The target is an NAD-dependent dehydratase from Streptomyces.

Target sequence: MSTAAVHGRGPFRGVRPGEAPVAPVSATSRSRAAAERHVLDAGGLVLRPHLVHGEGDRWVVPGLVGLLRELSATVSGCEALQSMIDVGTLGRAVVAAALSPRHGPGAHYVAHPDPVPASELLAAVCERVERPGAGAAVDVATAHARAAGSPRALHHLGMLTVDHWFADDGFWKDLDCSPGEGFAGTFARSAPWYRSYLATGE

Starting minibinder: GSERWLIVVDGGKIKIVPLEKLRKLFGDDDDPKDLLSRFAAHADPNFSNSRELARAARKHFREKGFRDVSIFFGDGFLFIVIPKS

Modelled complex:
Amino acid sequence: MSTAAVHGRGPFRGVRPGEAPVAPVSATSRSRAAAERHVLDAGGLVLRPHLVHGEGDRWVVPGLVGLLRELSATVSGCEALQSMIDVGTLGRAVVAAALSPRHGPGAHYVAHPDPVPASELLAAVCERVERPGAGAAVDVATAHARAAGSPRALHHLGMLTVDHWFADDGFWKDLDCSPGEGFAGTFARSAPWYRSYLATGE
Amino acid sequence: GSERWLIVVDGGKIKIVPLEKLRKLFGDDDDPKDLLSRFAAHADPNFSNSRELARAARKHFREKGFRDVSIFFGDGFLFIVIPKS
Repeated sequence: MSTAAVHGRGPFRGVRPGEAPVAPVSATSRSRAAAERHVLDAGGLVLRPHLVHGEGDRWVVPGLVGLLRELSATVSGCEALQSMIDVGTLGRAVVAAALSPRHGPGAHYVAHPDPVPASELLAAVCERVERPGAGAAVDVATAHARAAGSPRALHHLGMLTVDHWFADDGFWKDLDCSPGEGFAGTFARSAPWYRSYLATGE
Repeated sequence: GSERWLIVVDGGKIKIVPLEKLRKLFGDDDDPKDLLSRFAAHADPNFSNSRELARAARKHFREKGFRDVSIFFGDGFLFIVIPKS
């Protein structure tokens, strides 16, 4: 594996009209920036999911469970809204966008139109995946203090406390693609996968 | 024949570009596999279920009549190639 592959060494960086020079700072980040610029210069469409849940998610929900285990409690007073999408629905959106003759240029955020309240996310995790402690709850300030020595826990606590959601911009209507039933229904179906994954310690 | 598409995911982004338009930037002699090999193949932690995405996308492509869709992973990118009809 080599990060040096981004510095003009391959056809992505070969001499073509419109290719911009790549400044050497970080090979990995420059390779990604150069590839993105080539895609956008070709008139490509960029889809930007935020939190992707469902089968195979080893970070979003499992990280939240890790936070709750570390606290031995859930967190009260979490009012952030998060844009989310299940992996199956994201797959349908990718295909619809790829096959659509009418997709818009540039970048689009892709999420279910209904952002998920942190309180609903935590309640679903506790109900369907894993319930930490004997019903204990701590407030956000206490959770921050207890998580201070754990960068991963702080990251997932931020997921519960800092808004990150997108207004509906007509993406699903323009693609004639259903966003599906949303978080509650799709999470219920994927909960057994999460339980199995967490039980094996994977 | 039908167009080939290259779909690129970078840091949780998915990019859809007709392969023919991308060739104008790199040249007609470039093999798509050679283009894709320049991205290191790493799982993106913020998008940890990219294999499940590929499976879902392949199923839906098949339902739309596209049988030989190739899907590749590289350095936080998902590449999808749709063969010519």

All structures and binding outcomes here were predicted from computer-generated interfaces, not measured.

The G12→N, H60→E mutant was predicted to bind far more strongly than the starting design. Binder N12 only grazed the target, much like the glycine, and E60 lay against target R92 and V95 as the histidine had. An acid beside an arginine seems sensible, but no salt bridge appeared. Elsewhere, binder W5 hydrogen-bonded to the backbone of target A98, and binder I16 reached target V94. The local contacts did not explain so large a gain. Both mutations were kept.

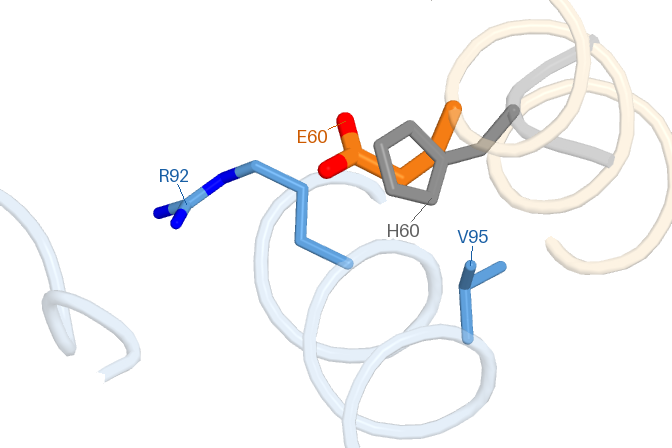
H60→E beside target R92 and V95, with the old side chain gray, the new one orange and target residues blue. Here and below, any dashes link polar atoms that lie close in one sampled model; the text counts only contacts that most of the models share.

Once N49→Q was in the sequence, predicted affinity was about unchanged. The longer amide kept the hydrogen bond to the backbone of target E55, still touched G56, D57 and V87, and added V52. Its binder neighbor S48 lost some of its hold on target R58, which may have cancelled any benefit. N49 stayed.

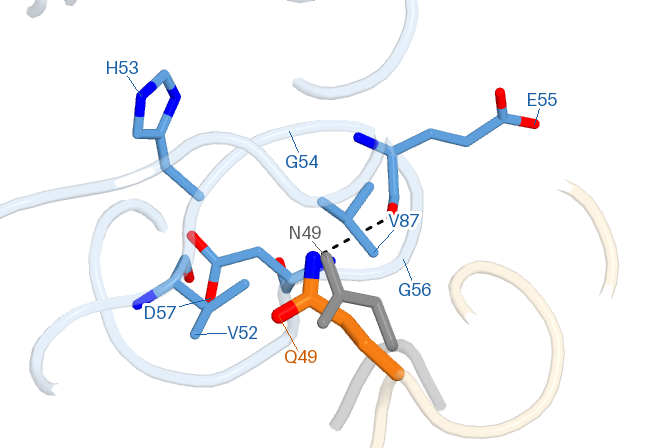
N49→Q near target V52, E55, G56, D57 and V87.

With H42→A, N49→D and E60→Q in place, the binder was predicted to fall far short of the best design so far. No reliable bound arrangement emerged, so there were no new contacts to inspect. Binder H42 had made a backbone hydrogen bond to target R32, and N49 had sat by target E55 and D57, where an aspartate could be repelled. No single mutation could be blamed, and all were dropped.

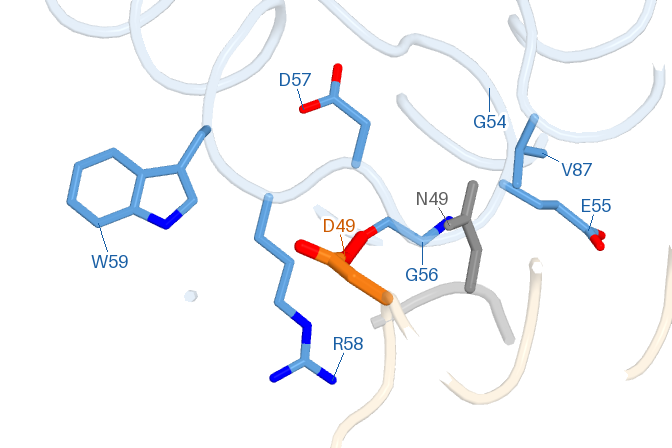
N49→D with the target's G54 to W59 stretch and V87.

The P18→R, N49→D, E52→A mutant was a weaker predicted binder than the best design so far. Binder R18 found no lasting partner, where proline had only brushed target G43. D49 lost the hydrogen bond to the target E55 backbone and barely reached G56, while A52 retained only target V87. Charge repulsion at 49 and a shorter side chain at 52 could both have loosened the hold on this acidic loop. None was kept.

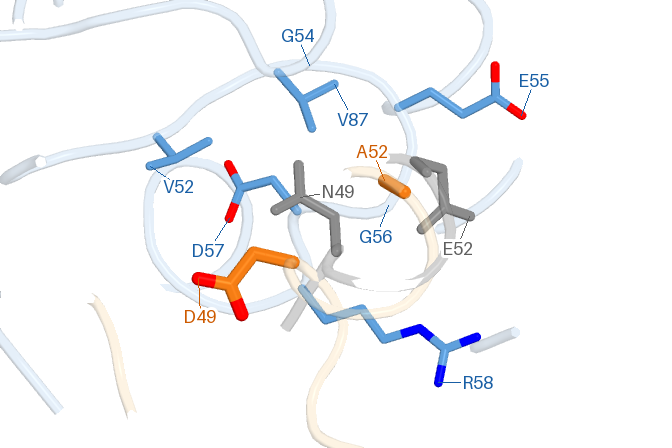
N49→D and E52→A near target E55, G56, D57 and V87.

After A43→D and E60→T, expected affinity stayed about level, although the binder shifted on the target. Binder A43 had skimmed target R32, but the aspartate made no stable contact. T60 covered target R92 and V95 just as glutamate had, suggesting that a negative charge there was not essential. Neither mutation was adopted.

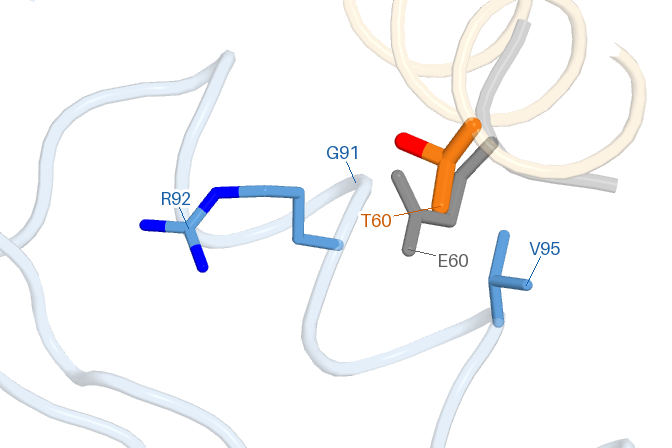
E60→T beside target G91, R92 and V95.

Carrying A43→F and E52→L, the binder was predicted to underperform the best design so far by a wide margin. Binder F43 hardly touched target E36, and L52 kept target G56 and V87 but left E55. The binder moved, S48 lost its hydrogen bonds with target R58, and F47 came off target V52. Removing the like-charge pairing of binder E52 and target E55 had brought no evident reward. Both were discarded.

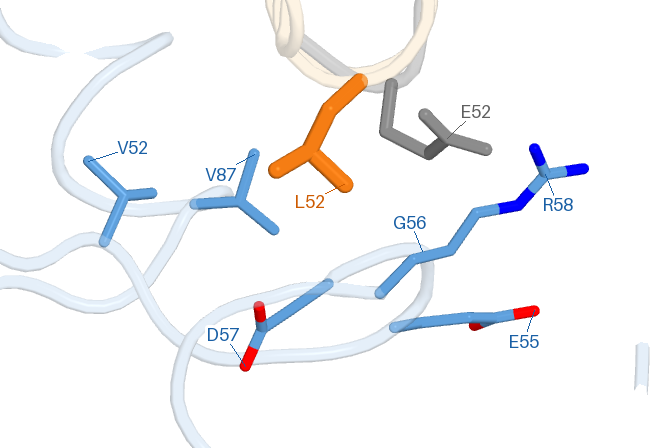
E52→L near target E55, G56, R58 and V87.

The K15→Y, L25→E, F77→I mutant was a stronger predicted binder than the best design so far. On the binder strand paired with the target's sheet, K15 had touched only target V39, whereas tyrosine spread across A35, E36, V39 and V46. A broad ring plausibly suits that largely nonpolar patch. Binder E25 gave up packing on target A42 and sat near the like-charged D41, and position 77 had no lasting contact before or after. Tyrosine looked the likeliest contributor, but was not tested alone. All three were carried forward.

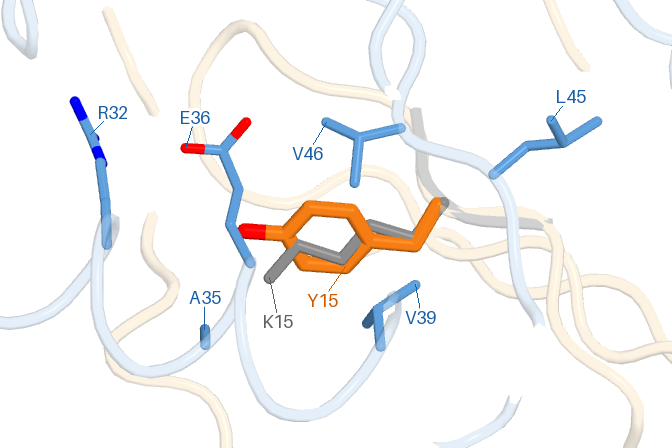
K15→Y among target A35, E36, V39 and V46.

Once S48→N was introduced, predicted affinity was lower. The asparagine preserved the hydrogen bonds with target R58 and even packed against it. However, binder N49 lost its bond to the target E55 backbone, and Y15 slipped off target A35. The larger residue may have nudged the binder's loop out of position. Serine stayed.

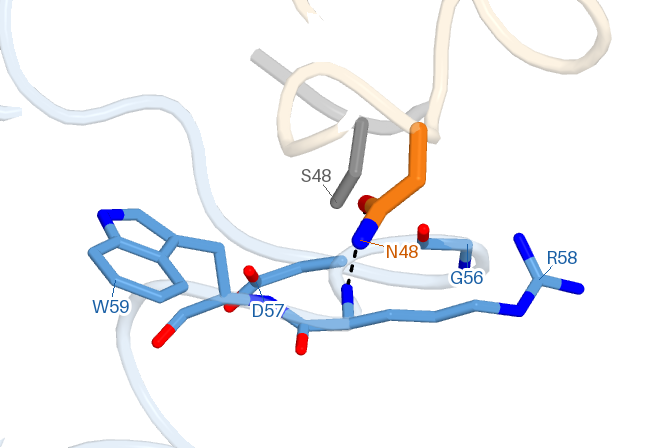
S48→N beside target G56, D57, R58 and W59.

With A57→V in place, the binder was predicted to match the best design so far. Valine settled against G91, V94 and V95 on the target helix, which alanine had scarcely reached, while binder A40 lost target S31. There was apparently room for more bulk but no net gain, and A57 was retained.

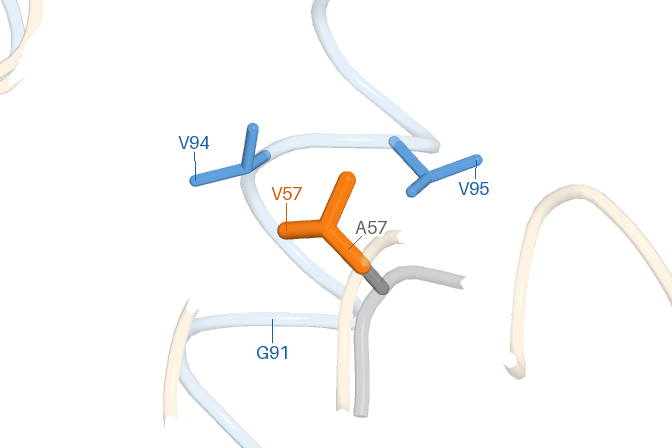
A57→V against target G91, V94 and V95.

The L22→P mutant was modelled as a weaker binder than the best design so far. Leucine had only grazed target A42, and proline made no persistent contact. Position 22 lies in the binder's first helix, and proline cannot donate a helical backbone hydrogen bond, so the harm was probably structural. Nearby binder F26 lost target H38, which binder L35 and R38 touched instead. The mutation was dropped.

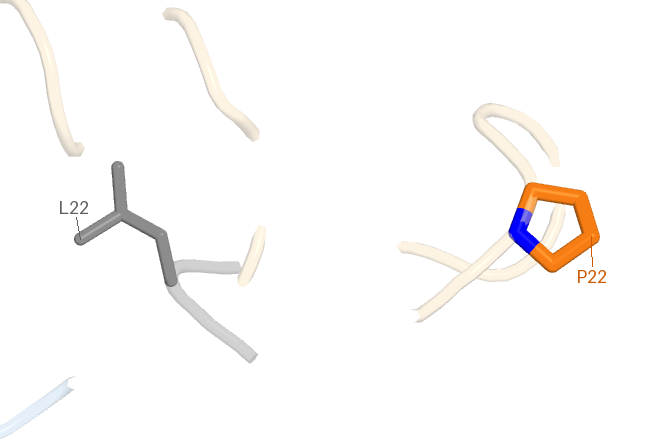
L22→P, with the old binder laid onto the new pose and no target residue near enough to draw.

With F66→V in the sequence, predicted affinity was higher. Both side chains rested on target L99 from a binder loop. Elsewhere, binder I7 gained target A98 and L53 gained V87, while binder D44 lost a salt bridge with target R32 and I16 left V94. The smaller side chain may have let the binder sit closer around target A98, though these mixed changes did not establish that. V66 was kept.

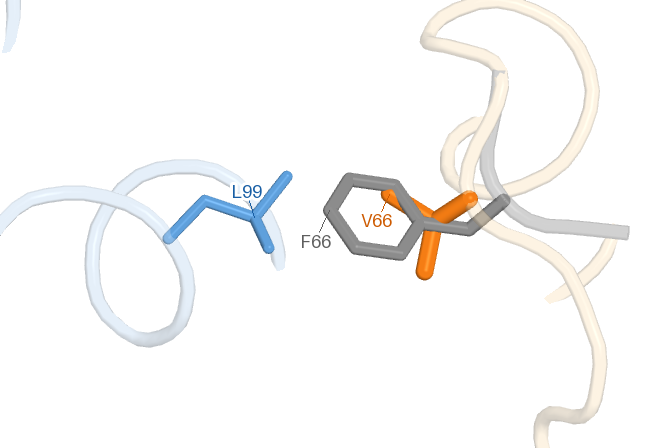
F66→V beside target L99.

With F47→L and E52→M, the binder was predicted to bind far less well than the best design so far. Binder F47 had rested on target V52, but leucine made no consistent contact. M52 touched target G54, G56, D57 and V87, yet binder S48 and N49 lost hydrogen bonds to target R58 and E55. The extra nonpolar contact apparently could not replace the ring and those polar links. Neither mutation was kept.

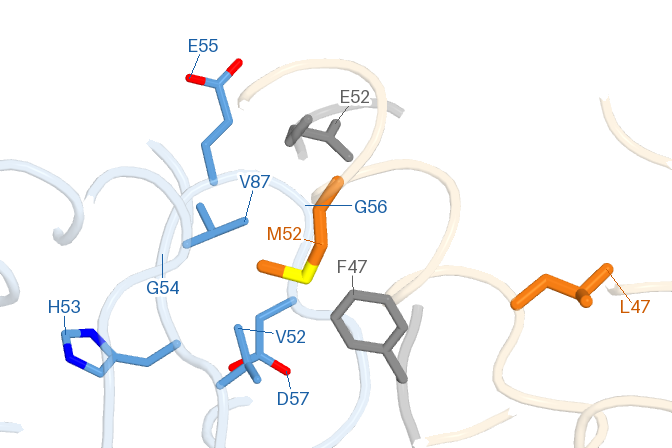
F47→L and E52→M near target V52, the G54 to D57 stretch and V87.

The W5→L, S48→N mutant was predicted to bind about as well as the best design so far. Binder L5 packed on target A98, where tryptophan by then had no stable contact. N48 kept its backbone hydrogen bond to target R58 but lost serine's bonds to the G56 and R58 backbone. A gain at one site may have balanced a loss at the other. Neither was adopted.

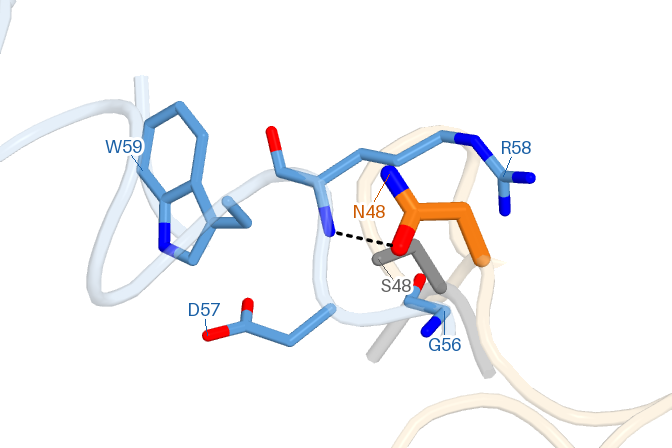
S48→N near target G56, D57 and R58.

When S48→N alone was added to the same design, predicted affinity fell. N48 held target R58 but not G56, and binder N49 lost its bond to the target E55 backbone along with its packing on D57 and V87. This echoed the earlier single mutant and suggested that W5→L had been compensating in the pair. Serine was retained.

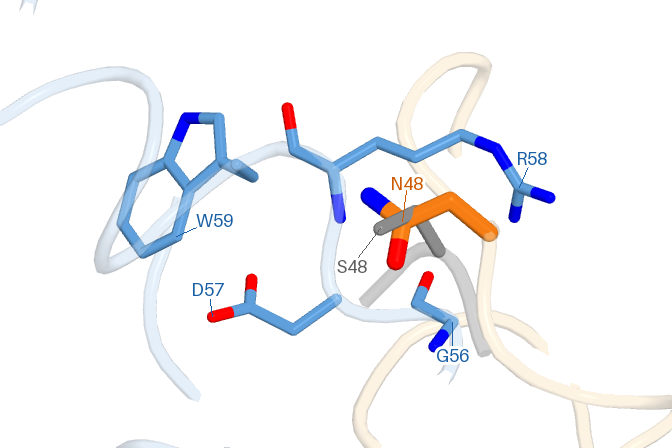
S48→N with the target's G56 to W59 stretch.

With E52→N in place, the binder was predicted to underperform the best design so far. Asparagine removed an acid from beside target E55 and hydrogen-bonded to that residue's backbone, but lost target G56. Binder N49 switched its bond from target E55 to D57, and S48 lost its backbone bond to target R58. Every replacement of E52 had come with disturbed bonding in this loop, so glutamate may help hold its neighbors in position. It stayed.

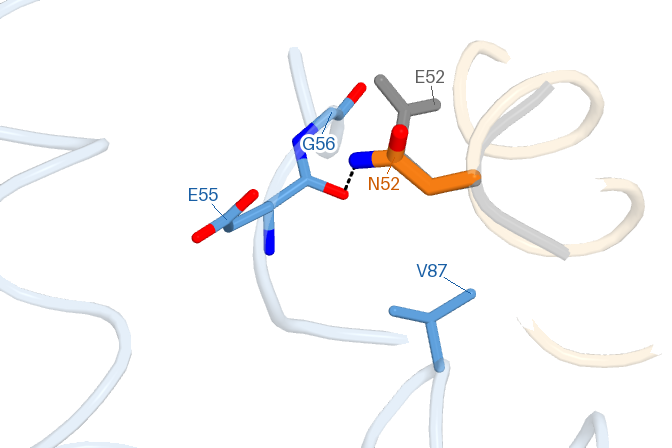
E52→N beside target E55, G56 and V87.

The H42→Y, A56→L mutant was a stronger predicted binder than the best design so far. Binder Y42 packed against target R32, and binder A40 now made a backbone hydrogen bond to that arginine in place of H42. L56 reached target V87, which alanine had only skimmed. Binder N46 also gained packing on target L51 and a backbone pairing with V52. A ring against arginine and leucine against valine are both plausible matches, but their effects were not separated. Both were carried forward.

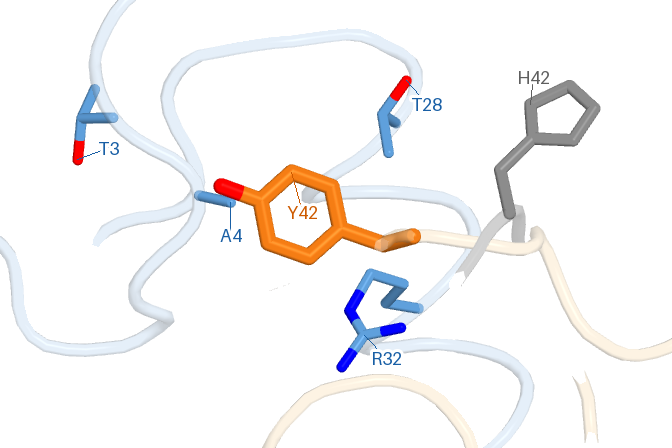
H42→Y near target T28 and R32.

Once K13→T and S48→N were in the sequence, predicted affinity was far lower. Binder K13 had formed a salt bridge with target E36, despite lying near the positive R48, whereas threonine merely touched target T3. N48 lost serine's bond to the target R58 backbone and made no lasting contact. Binder N12 and A40 also lost their hydrogen bonds to target R32. Weakening several polar anchors at once may explain the size of the drop. Both were discarded.

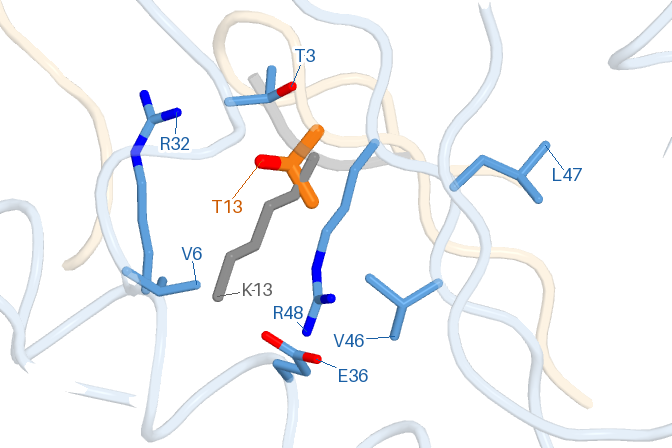
K13→T near target T3, E36 and R48.

The best design overall combined G12→N, K15→Y, L25→E, H42→Y, A56→L, H60→E, F66→V and F77→I. It was predicted to bind far more strongly than the starting design, with a confidently modelled interface.

Final sequence: GSERWLIVVDGNKIYIVPLEKLRKEFGDDDDPKDLLSRFAAYADPNFSNSRELARLARKEFREKGVRDVSIFFGDGILFIVIPKS

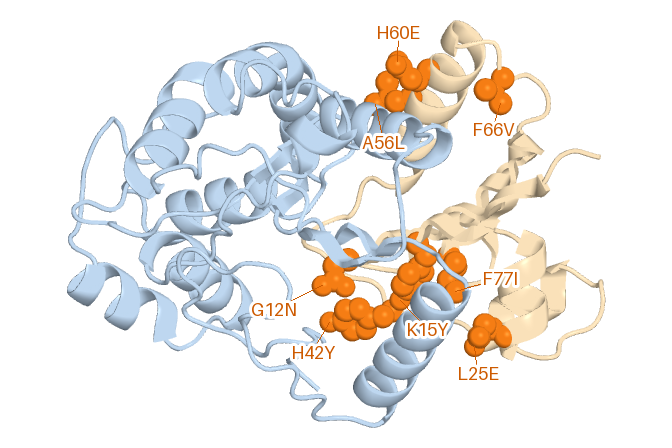
The final complex, with the target pale blue, the binder pale orange and side chains that differ from the start as orange spheres.

For this target, the predictions favor a binder strand that pairs through I14 and I16 with the backbone of target L47 and L45, with an aromatic at binder 15 over target V39 and V46 and a lysine at 13 near target E36. They favor nonpolar cover for the target helix from V87 to L99, supplied by binder I7, I14, I16, L53, L56, F61 and V66. Target R32 was met by binder D10, N12, the A40 backbone and the Y42 ring. Of the retained mutations, only F66→V was tested alone.

Along the target's V52 to R58 stretch, the predictions favor phenylalanine at binder 47, serine at 48, a neutral amide at 49 and glutamate at 52. They argue against asparagine at 48, proline at 22 in the first helix and, less directly, aspartate at 49. They also caution against replacing E52 merely because it sits near another acid, since new contacts there repeatedly came at the expense of hydrogen bonds to the target's loop.